The target was a DUF4259 domain-containing protein from Actinomycetes.

Target sequence: MGTWDTGPFDNDTAADFANALDDAKFEEREALIRGVLTRTVDAVGWLTEGEEAVAAAALIAAQCPGGDTIDTPYGPERPMPAFPNDLRTLADEALARVISEEAGPASNWVDPAGWKQWRANLTRLHTVLAPPSPSIPLFDVEQWQSVTRHKT

Starting minibinder sequence: SNNIDPAERAKAEEILRHERRQVAIMKQNLAEGSPAALADYEKRLNRSKRVKRITVAEYPQFEAEFDGLLAQVQ

A model of the two together, with the target as the first chain:
């Protein structure tokens, strides 16, 4: 699969997922996104939909306070439904699974700077999806990774 | 004269950079010619046409540049 930048739709797999969302009926798009995220959270062994899970998480984050809009012709062209709040938690769990997978999308980066930027992008999505409580210190990535390791 | 807004130029050039890479991959697929390579070529060509349509709708001054890229693989 080709990857050309560090954004959530800057790879062939995510761009194909965007096309699949556009091809689906409006009322089916939530289920496609939930399915990818659920399969990623529940995966045993290596991930097969890690790039789709990151793309799905980015679409959910775009509806959250502080989230970036998806401003790329490689993302879905058609509108997304309003996602229910439980998808934020599911997306964040899926991201934790993706970032913990040593053989997953992160391990495919030849360029260390690209790898670090990709991980930084996932951390920003995490912050949008699960913002720190106003009465608690800011959550750090090391703590997030240590409590969200993938299930075996 | 150059009437292109620098900010619009920068955004369109980022997309063009990605599309130049897609064209290079499509050329490799055509040269390889296997059924899998040709299927990948068709998928990428269809996506590049969509990317051109969406991008030119927003940045119509770049239509010739996108046409030039697609001409290399059609």
């Amino acid at each position: 699969m080709g990857t050309w930048d560090t954004g959530p739709f800057d790879n062939d797999t995510a761009a194909d997922f965007a096309n699949a969302l556009d091809d689906a009926k409006f009322e089916e798009r939530e289920a496609l996104i939930r399915g990818v995220l659920t399969r990623t959270v529940d995966a045993v062994g290596w991930l097969t939909e890690g790039e789709e899970a990151v793309a799905a998480a980015a679409l959910i984050a775009a509806q959250c306070p502080g989230g970036d809009t998806i401003d790329t012709p490689y993302g879905p062209e058609r509108p997304m439904p309003a996602f229910p709040n439980d998808l934020r938690t599911l997306a964040d769990e899926a991201l934790a699974r993706v970032i913990s997978e040593e053989a997953g999308p992160a391990s495919n980066w030849v360029d260390p700077a690209g790898w670090k930027q990709w991980r930084a992008n996932l951390t920003r999505l995490h912050t949008v999806l699960a913002p720190p409580s106003p009465s608690i210190p800011l959550f750090d990535v090391e703590q997030w990774q240590s409590v969200t390791r993938h299930k075996t | 004269s150059n009437n292109i807004d620098p900010a619009e130029r920068a955004k369109a050039e980022e997309i063009l950079r990605h599309e130049r890479r897609q064209v290079a991959i499509m050329k490799q697929n055509l040269a390889e010619g296997s059924p899998a390579a040709l299927a990948d070529y068709e998928k990428r060509l269809n996506r590049s046409k969509r990317v051109k349509r969406i991008t030119v709708a927003e940045y119509p001054q770049f239509e010739a540049e996108f046409d030039g890229l697609l001409a290399q693989v059609q």

All structures and outcomes described here were computed, and none was measured in a binding experiment.

Round 1 tried His18Trp+Glu19Leu in the binder's first helix, where His18 rested against the target's Trp4 and Tyr74, and Glu19 hydrogen-bonded to that tyrosine. The variant was predicted to bind far more weakly than the starting design, which remained the incumbent. It could not be placed reliably on the target. The added bulk or the loss of a hydrogen-bonding group may have been responsible, but the swaps were not tested separately.

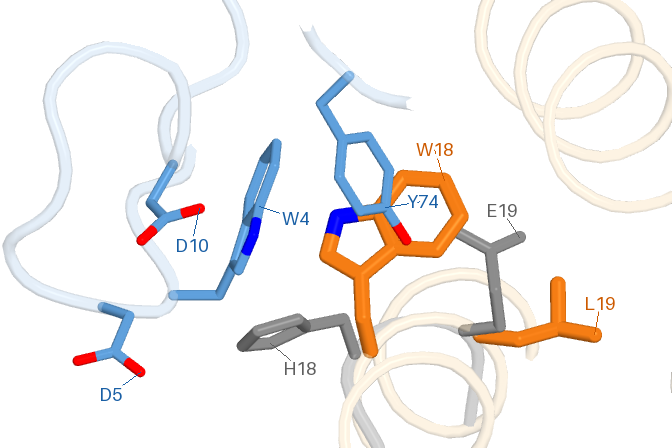
His18Trp+Glu19Leu laid onto the earlier pose, with old side chains in gray, new ones in orange, and the target's Trp4, Asp5, Asp10 and Tyr74 in blue. These views use one predicted model apiece and draw its polar contacts as dashes; the discussion ignores those that don't recur across predictions.

Round 2 moved to the second helix with Arg47Pro. The arginine formed salt bridges with the target's Asp12 and Asp16 and lay against its Ala15. This swap was expected to reduce affinity greatly, and no dependable pose emerged. Proline carries no charge and tends to break helices, so it probably harmed both the pairing and the helix beneath it.

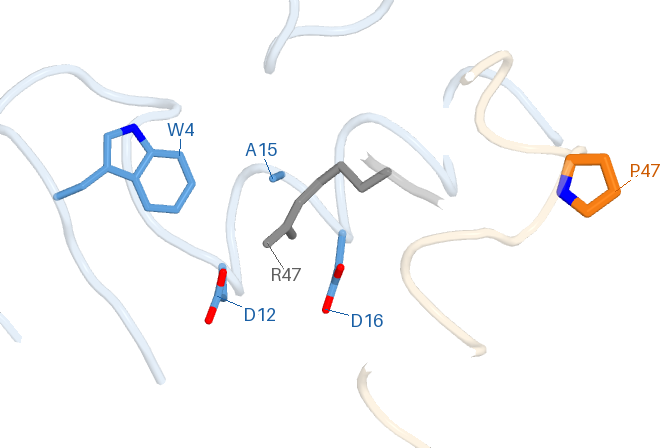
Arg47Pro overlaid on the earlier pose, beside the target's Trp4, Asp12, Ala15 and Asp16.

In round 3, Val51Phe+Arg53His replaced a valine that touched the target's Pro73 and Tyr74 and an arginine paired with its Glu77. Much weaker binding was predicted, and the binder's placement became uncertain. Phenylalanine may have crowded the target loop, while histidine, being mostly neutral, would be a poor partner for glutamate.

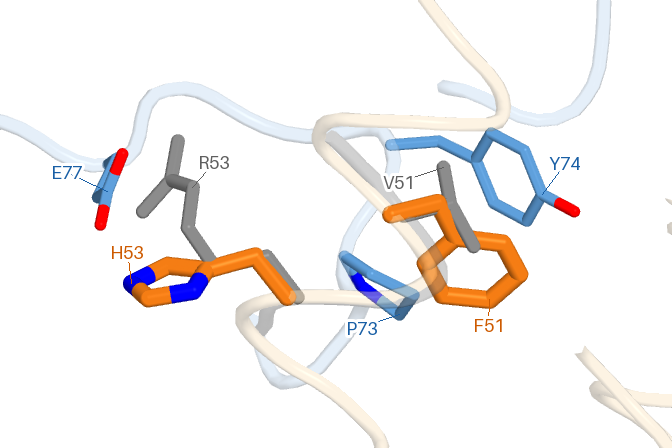
Val51Phe+Arg53His superposed on the earlier pose, with the target's Pro73, Tyr74 and Glu77.

Round 4 tested Lys43Thr, at a second-helix lysine that lay against the target's Asp16 and formed a salt bridge with it. Predicted affinity was about unchanged, and the incumbent stayed. Threonine only grazed the aspartate. The bridge seemed dispensable, perhaps because the binder's Arg47 also paired with that residue.

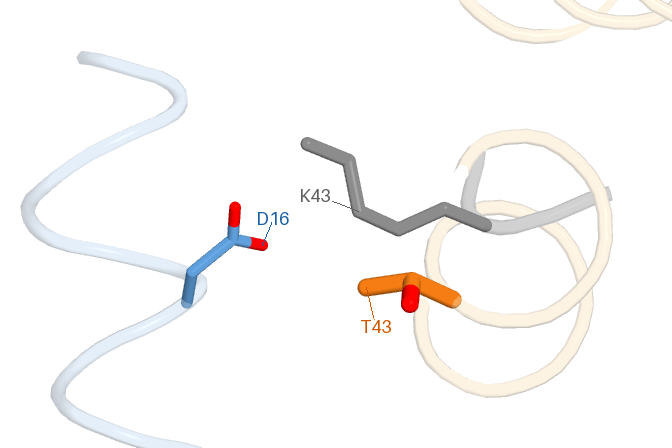
Lys43Thr next to the target's Asp16.

Round 5 made Arg47Tyr, exchanging the arginine that engaged the target's Asp12, Ala15 and Asp16. The variant was predicted to bind more weakly and had no trustworthy pose. Tyrosine fits a helix much better than proline does, so this loss suggested that the positive side chain itself mattered.

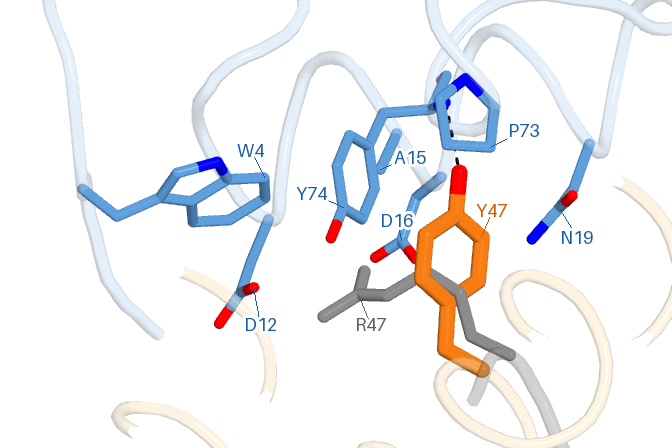
Arg47Tyr among target residues including Asp12, Ala15, Asp16 and Asn19.

Arg44Met, in round 6, removed a second-helix salt bridge to the target's Asp12. It was expected to leave affinity much the same and was not kept. Methionine found no lasting contact, the binder shifted, and its Arg47 gained a hydrogen bond to the backbone of the target's Asp12, which may have offset the loss.

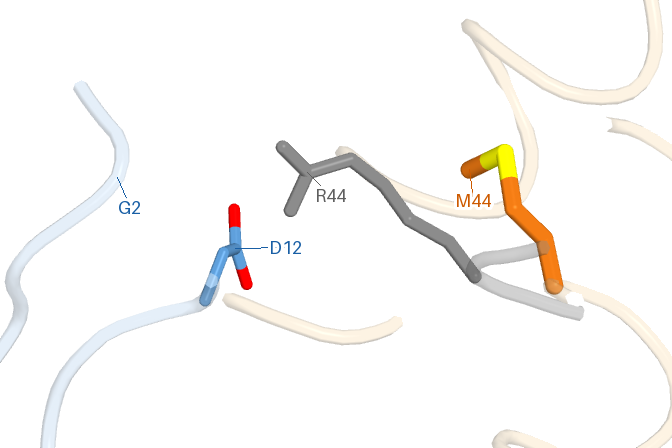
Arg44Met with the target's Gly2 and Asp12.

Round 7 combined Val51Ile+Arg53Asn, again changing the valine on the target's Pro73 and Tyr74 and the arginine opposite its Glu77. The pair was expected to reduce affinity sharply, and the complex could not be modelled with confidence. Even a modestly larger side chain might have fitted poorly, or the missing charge might have mattered, but the effects could not be separated.

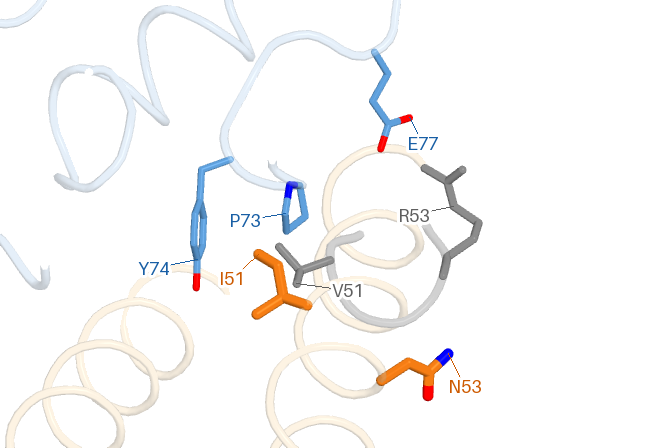
Val51Ile+Arg53Asn near the target's Pro73, Tyr74 and Glu77.

Round 8 tried His18Ile, at the histidine resting on the target's Trp4 and Tyr74. This variant was predicted to bind far more tightly and became the incumbent. Isoleucine touched the same aromatic residues, so the gain probably came from the quality of the contact. A more hydrophobic side chain costs less to withdraw from water and bury against those rings than polar histidine does.

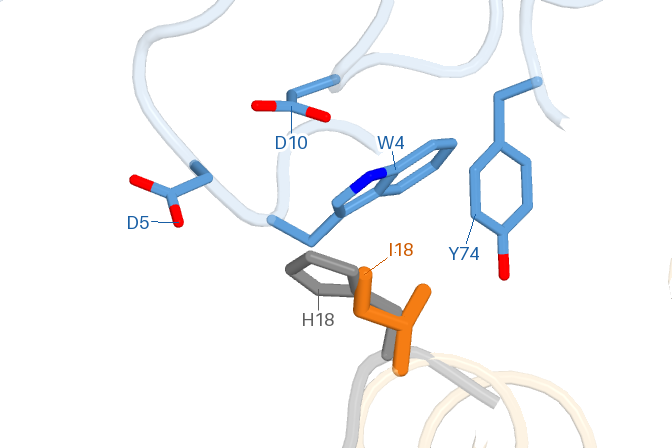
His18Ile with the target's Trp4, Asp5, Asp10 and Tyr74.

Round 9 added Arg21Val to that design, replacing a first-helix arginine that only brushed the target's Trp4. The swap was expected to enhance affinity and was carried forward with His18Ile. Valine made no consistent contact with the target, so the contacts did not explain the gain.

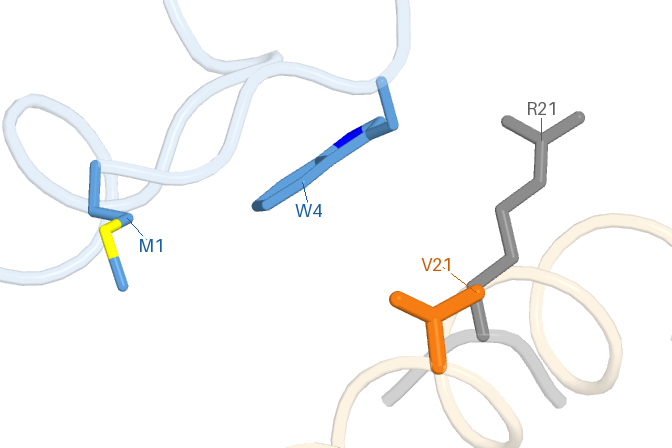
Arg21Val with the target's Met1 and Trp4.

Round 10 tested Ile18Tyr+Thr55Tyr. The isoleucine sat against the target's Trp4 and Tyr74, while the threonine, in the second helix, scarcely reached its Pro73. The variant was predicted to bind about as tightly as the incumbent, which was retained. In a shifted pose, Tyr18 kept the aromatic partners, reached the target's Asp12 and Ala15, and hydrogen-bonded to its Asp16, whereas Tyr55 only skimmed the surface.

Elsewhere, the binder's Lys11 gained contacts with the target's Trp4 and Asp5, and the binder's Glu14 left that aspartate's vicinity and met the target's Thr3. However, the binder's Ile15 and Lys43 lost their packing against the target's Pro73 and Asp16, respectively. The gains and losses appeared to cancel.

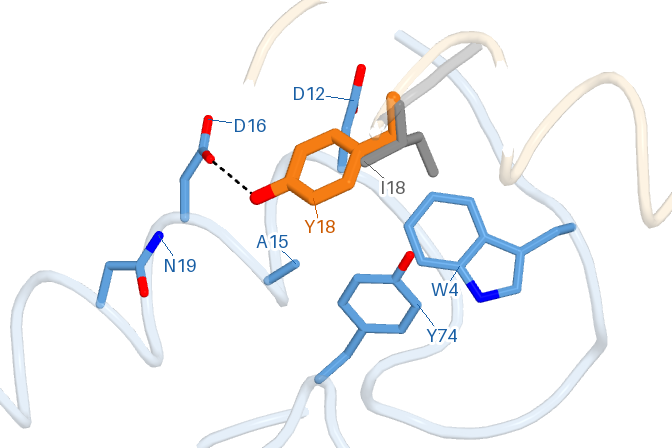
Ile18Tyr with the old binder laid onto the new pose, showing the target's Trp4, Asp12, Ala15, Asp16, Asn19 and Tyr74.

In round 11, Lys11Ser replaced the first-helix lysine that formed a salt bridge with the target's Asp71. Binding was predicted to be far weaker. The binder adopted a different pose, with serine against the target's Phe26, suggesting that the bridge had helped hold the original orientation.

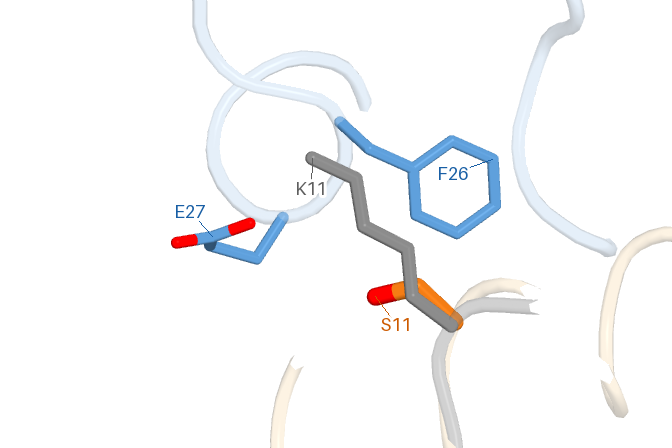
Lys11Ser with the old binder overlaid on the new pose, beside the target's Phe26 and Glu27.

Round 12 tried Ala12Val at the neighboring binder position, which had no stable contact with the target. Expected affinity hardly changed, and alanine stayed. Valine likewise found no partner, so its extra hydrophobic surface presumably had nothing to offer the interface.

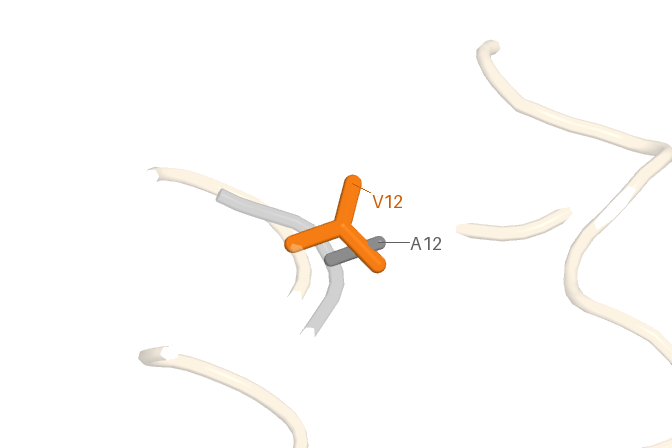
Ala12Val, with no target residue close enough to be drawn.

Round 13 repeated Arg47Tyr, now on the design carrying Ile18 and Val21. Here the arginine lay against the target's Asp12 and Ala15 and bridged to its Asp12 and Asp16. The swap was expected to reduce affinity greatly, and it left no reliable pose. The improved first helix apparently could not make up for losing the positive charge at these aspartates.

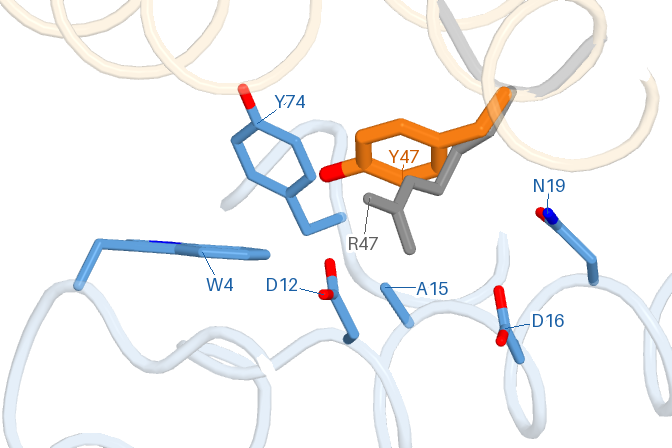
Arg47Tyr laid onto the earlier pose, among target residues including Asp12, Ala15 and Asp16.

Round 14 revisited the lysine paired with the target's Asp71, this time with Lys11Met. The variant was predicted to bind much more weakly, and its position on the target was unresolved. Methionine approaches lysine in length but is neutral. Together with the serine result, this pointed to charge as the likely requirement.

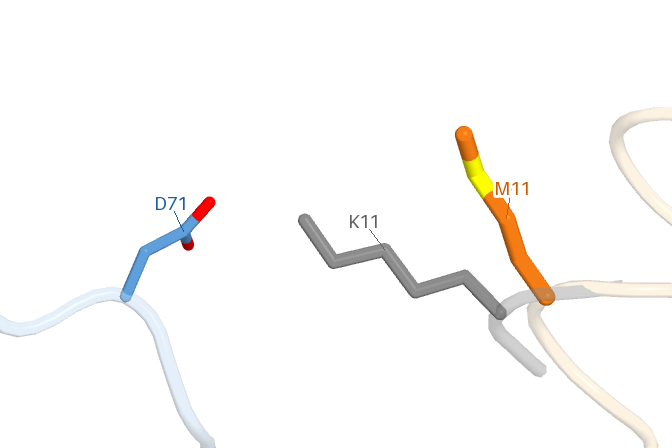
Lys11Met superposed on the earlier pose, next to the target's Asp71.

Round 15 made Arg50Gln in the second helix. The arginine formed a salt bridge with the target's Asp22 and hydrogen-bonded to its Asn19 and to the backbone of its Pro73 and Gly75. A large drop in affinity was predicted. The binder settled differently, with glutamine only just reaching the target's Glu77. A neutral amide can donate hydrogen bonds, but it seemingly could not replace a charged group between the target's helix and loop.

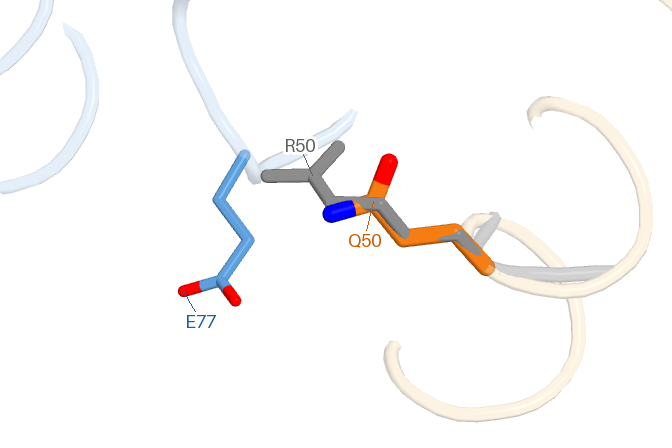
Arg50Gln with the old binder laid onto the new pose, near the target's Glu77.

Round 16 tested Arg53Val, changing the partner of the target's Glu77 on its own. This variant was predicted to bind more weakly. Valine held no steady contact, and the binder's Arg50 gained a salt bridge to the target's Asp23 while losing its hydrogen bonds to the backbone of the target's Pro73 and Gly75. Arg53 may therefore have both supplied a charge pair and helped keep its neighbor on the loop.

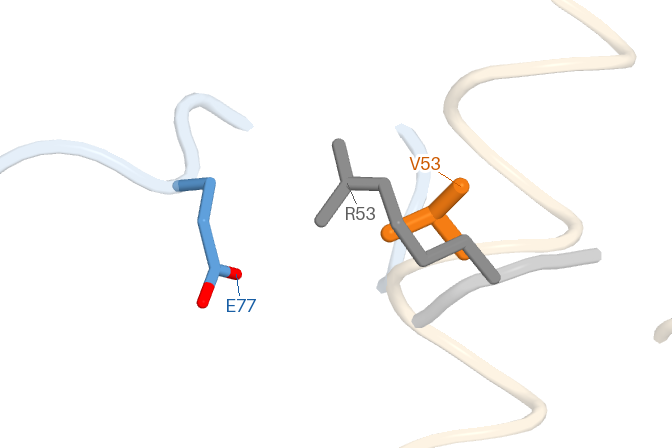
Arg53Val with the target's Glu77.

Round 17 paired Asp5Thr+Arg50Lys. The binder's Asp5 lay in a loop with no regular target contact, while its Arg50 engaged the target's Asn19, Asp22, Pro73 and Gly75. The pair was expected to enhance affinity, and both swaps entered the incumbent. Lysine kept the bonds to the target's Asn19, Asp22 and Gly75, gave up the one to its Pro73, and leaned against its Glu77. The binder's Glu58 also came near the like-charged Asp71 of the target. Lysine may have fitted better, or removing an aspartate may have eased repulsion from this acidic surface, so neither swap could take sole credit.

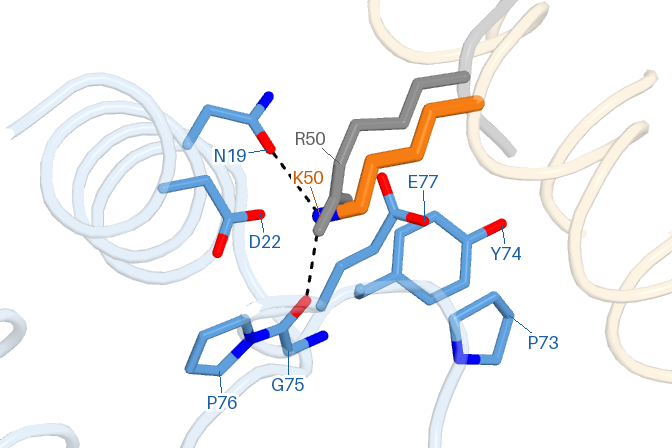
Arg50Lys among target residues including Asn19, Asp22, Pro73, Gly75 and Glu77.

Round 18 tried Gln22Met+Thr55Tyr. The first-helix glutamine lightly touched the target's Trp4 and Asp12, as the threonine did its Pro73. The variant was predicted to bind more weakly and was set aside. Methionine settled against the target's Trp4, while tyrosine found no lasting partner. The binder's Arg47 gained packing against the target's Asp12, and the binder's Glu58 was no longer close to the target's Asp71. These seemingly helpful changes left the loss unexplained.

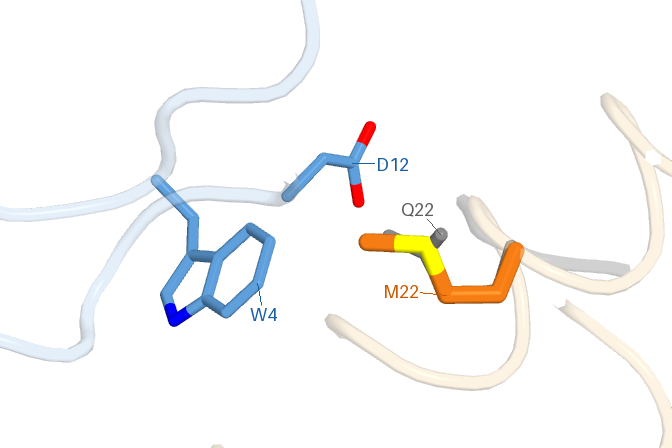
Gln22Met beside the target's Trp4 and Asp12.

The best design overall came from round 17. It carried Asp5Thr+His18Ile+Arg21Val+Arg50Lys, had a confidently modelled interface, and was predicted to bind far more tightly than the starting design.

Its sequence: SNNITPAERAKAEEILRIERVQVAIMKQNLAEGSPAALADYEKRLNRSKKVKRITVAEYPQFEAEFDGLLAQVQ

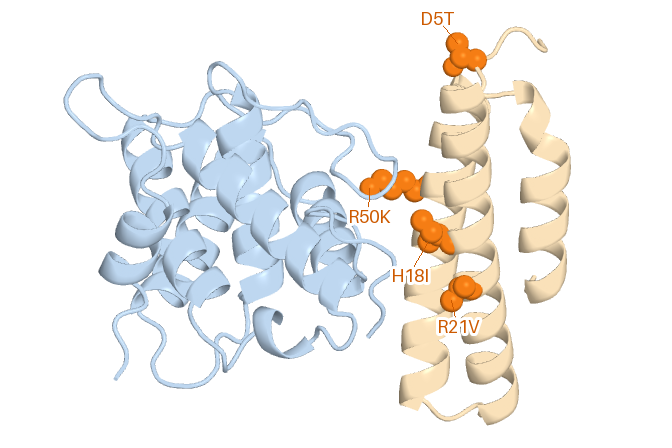
The whole final complex, with the target in pale blue, the binder in pale orange, and side chains that differ from the start as orange spheres.

The predictions favored a binder with hydrophobic contacts surrounded by positive charges. Isoleucine at binder position 18, against the target's Trp4 and Tyr74, gave the largest predicted gain, although tyrosine there was tolerated alongside Thr55Tyr. The binder's Ile15, Val51 and Ile54 covered the target loop around Pro73, and its Glu19 hydrogen-bonded to the target's Tyr74, but none of these was tested alone. Valine was preferred to arginine at binder position 21 despite making no steady contact.

Positive side chains were favored at binder position 11 for the target's Asp71, at 47 for its Asp12 and Asp16, at 50 for its Asp22, and at 53 for its Glu77. The charges at binder positions 43 and 44 could each be spared singly. The predictions argued against neutral residues at 11, 47, 50 and 53, against proline at 47 within the second helix, and against judging a swap by its added contacts alone.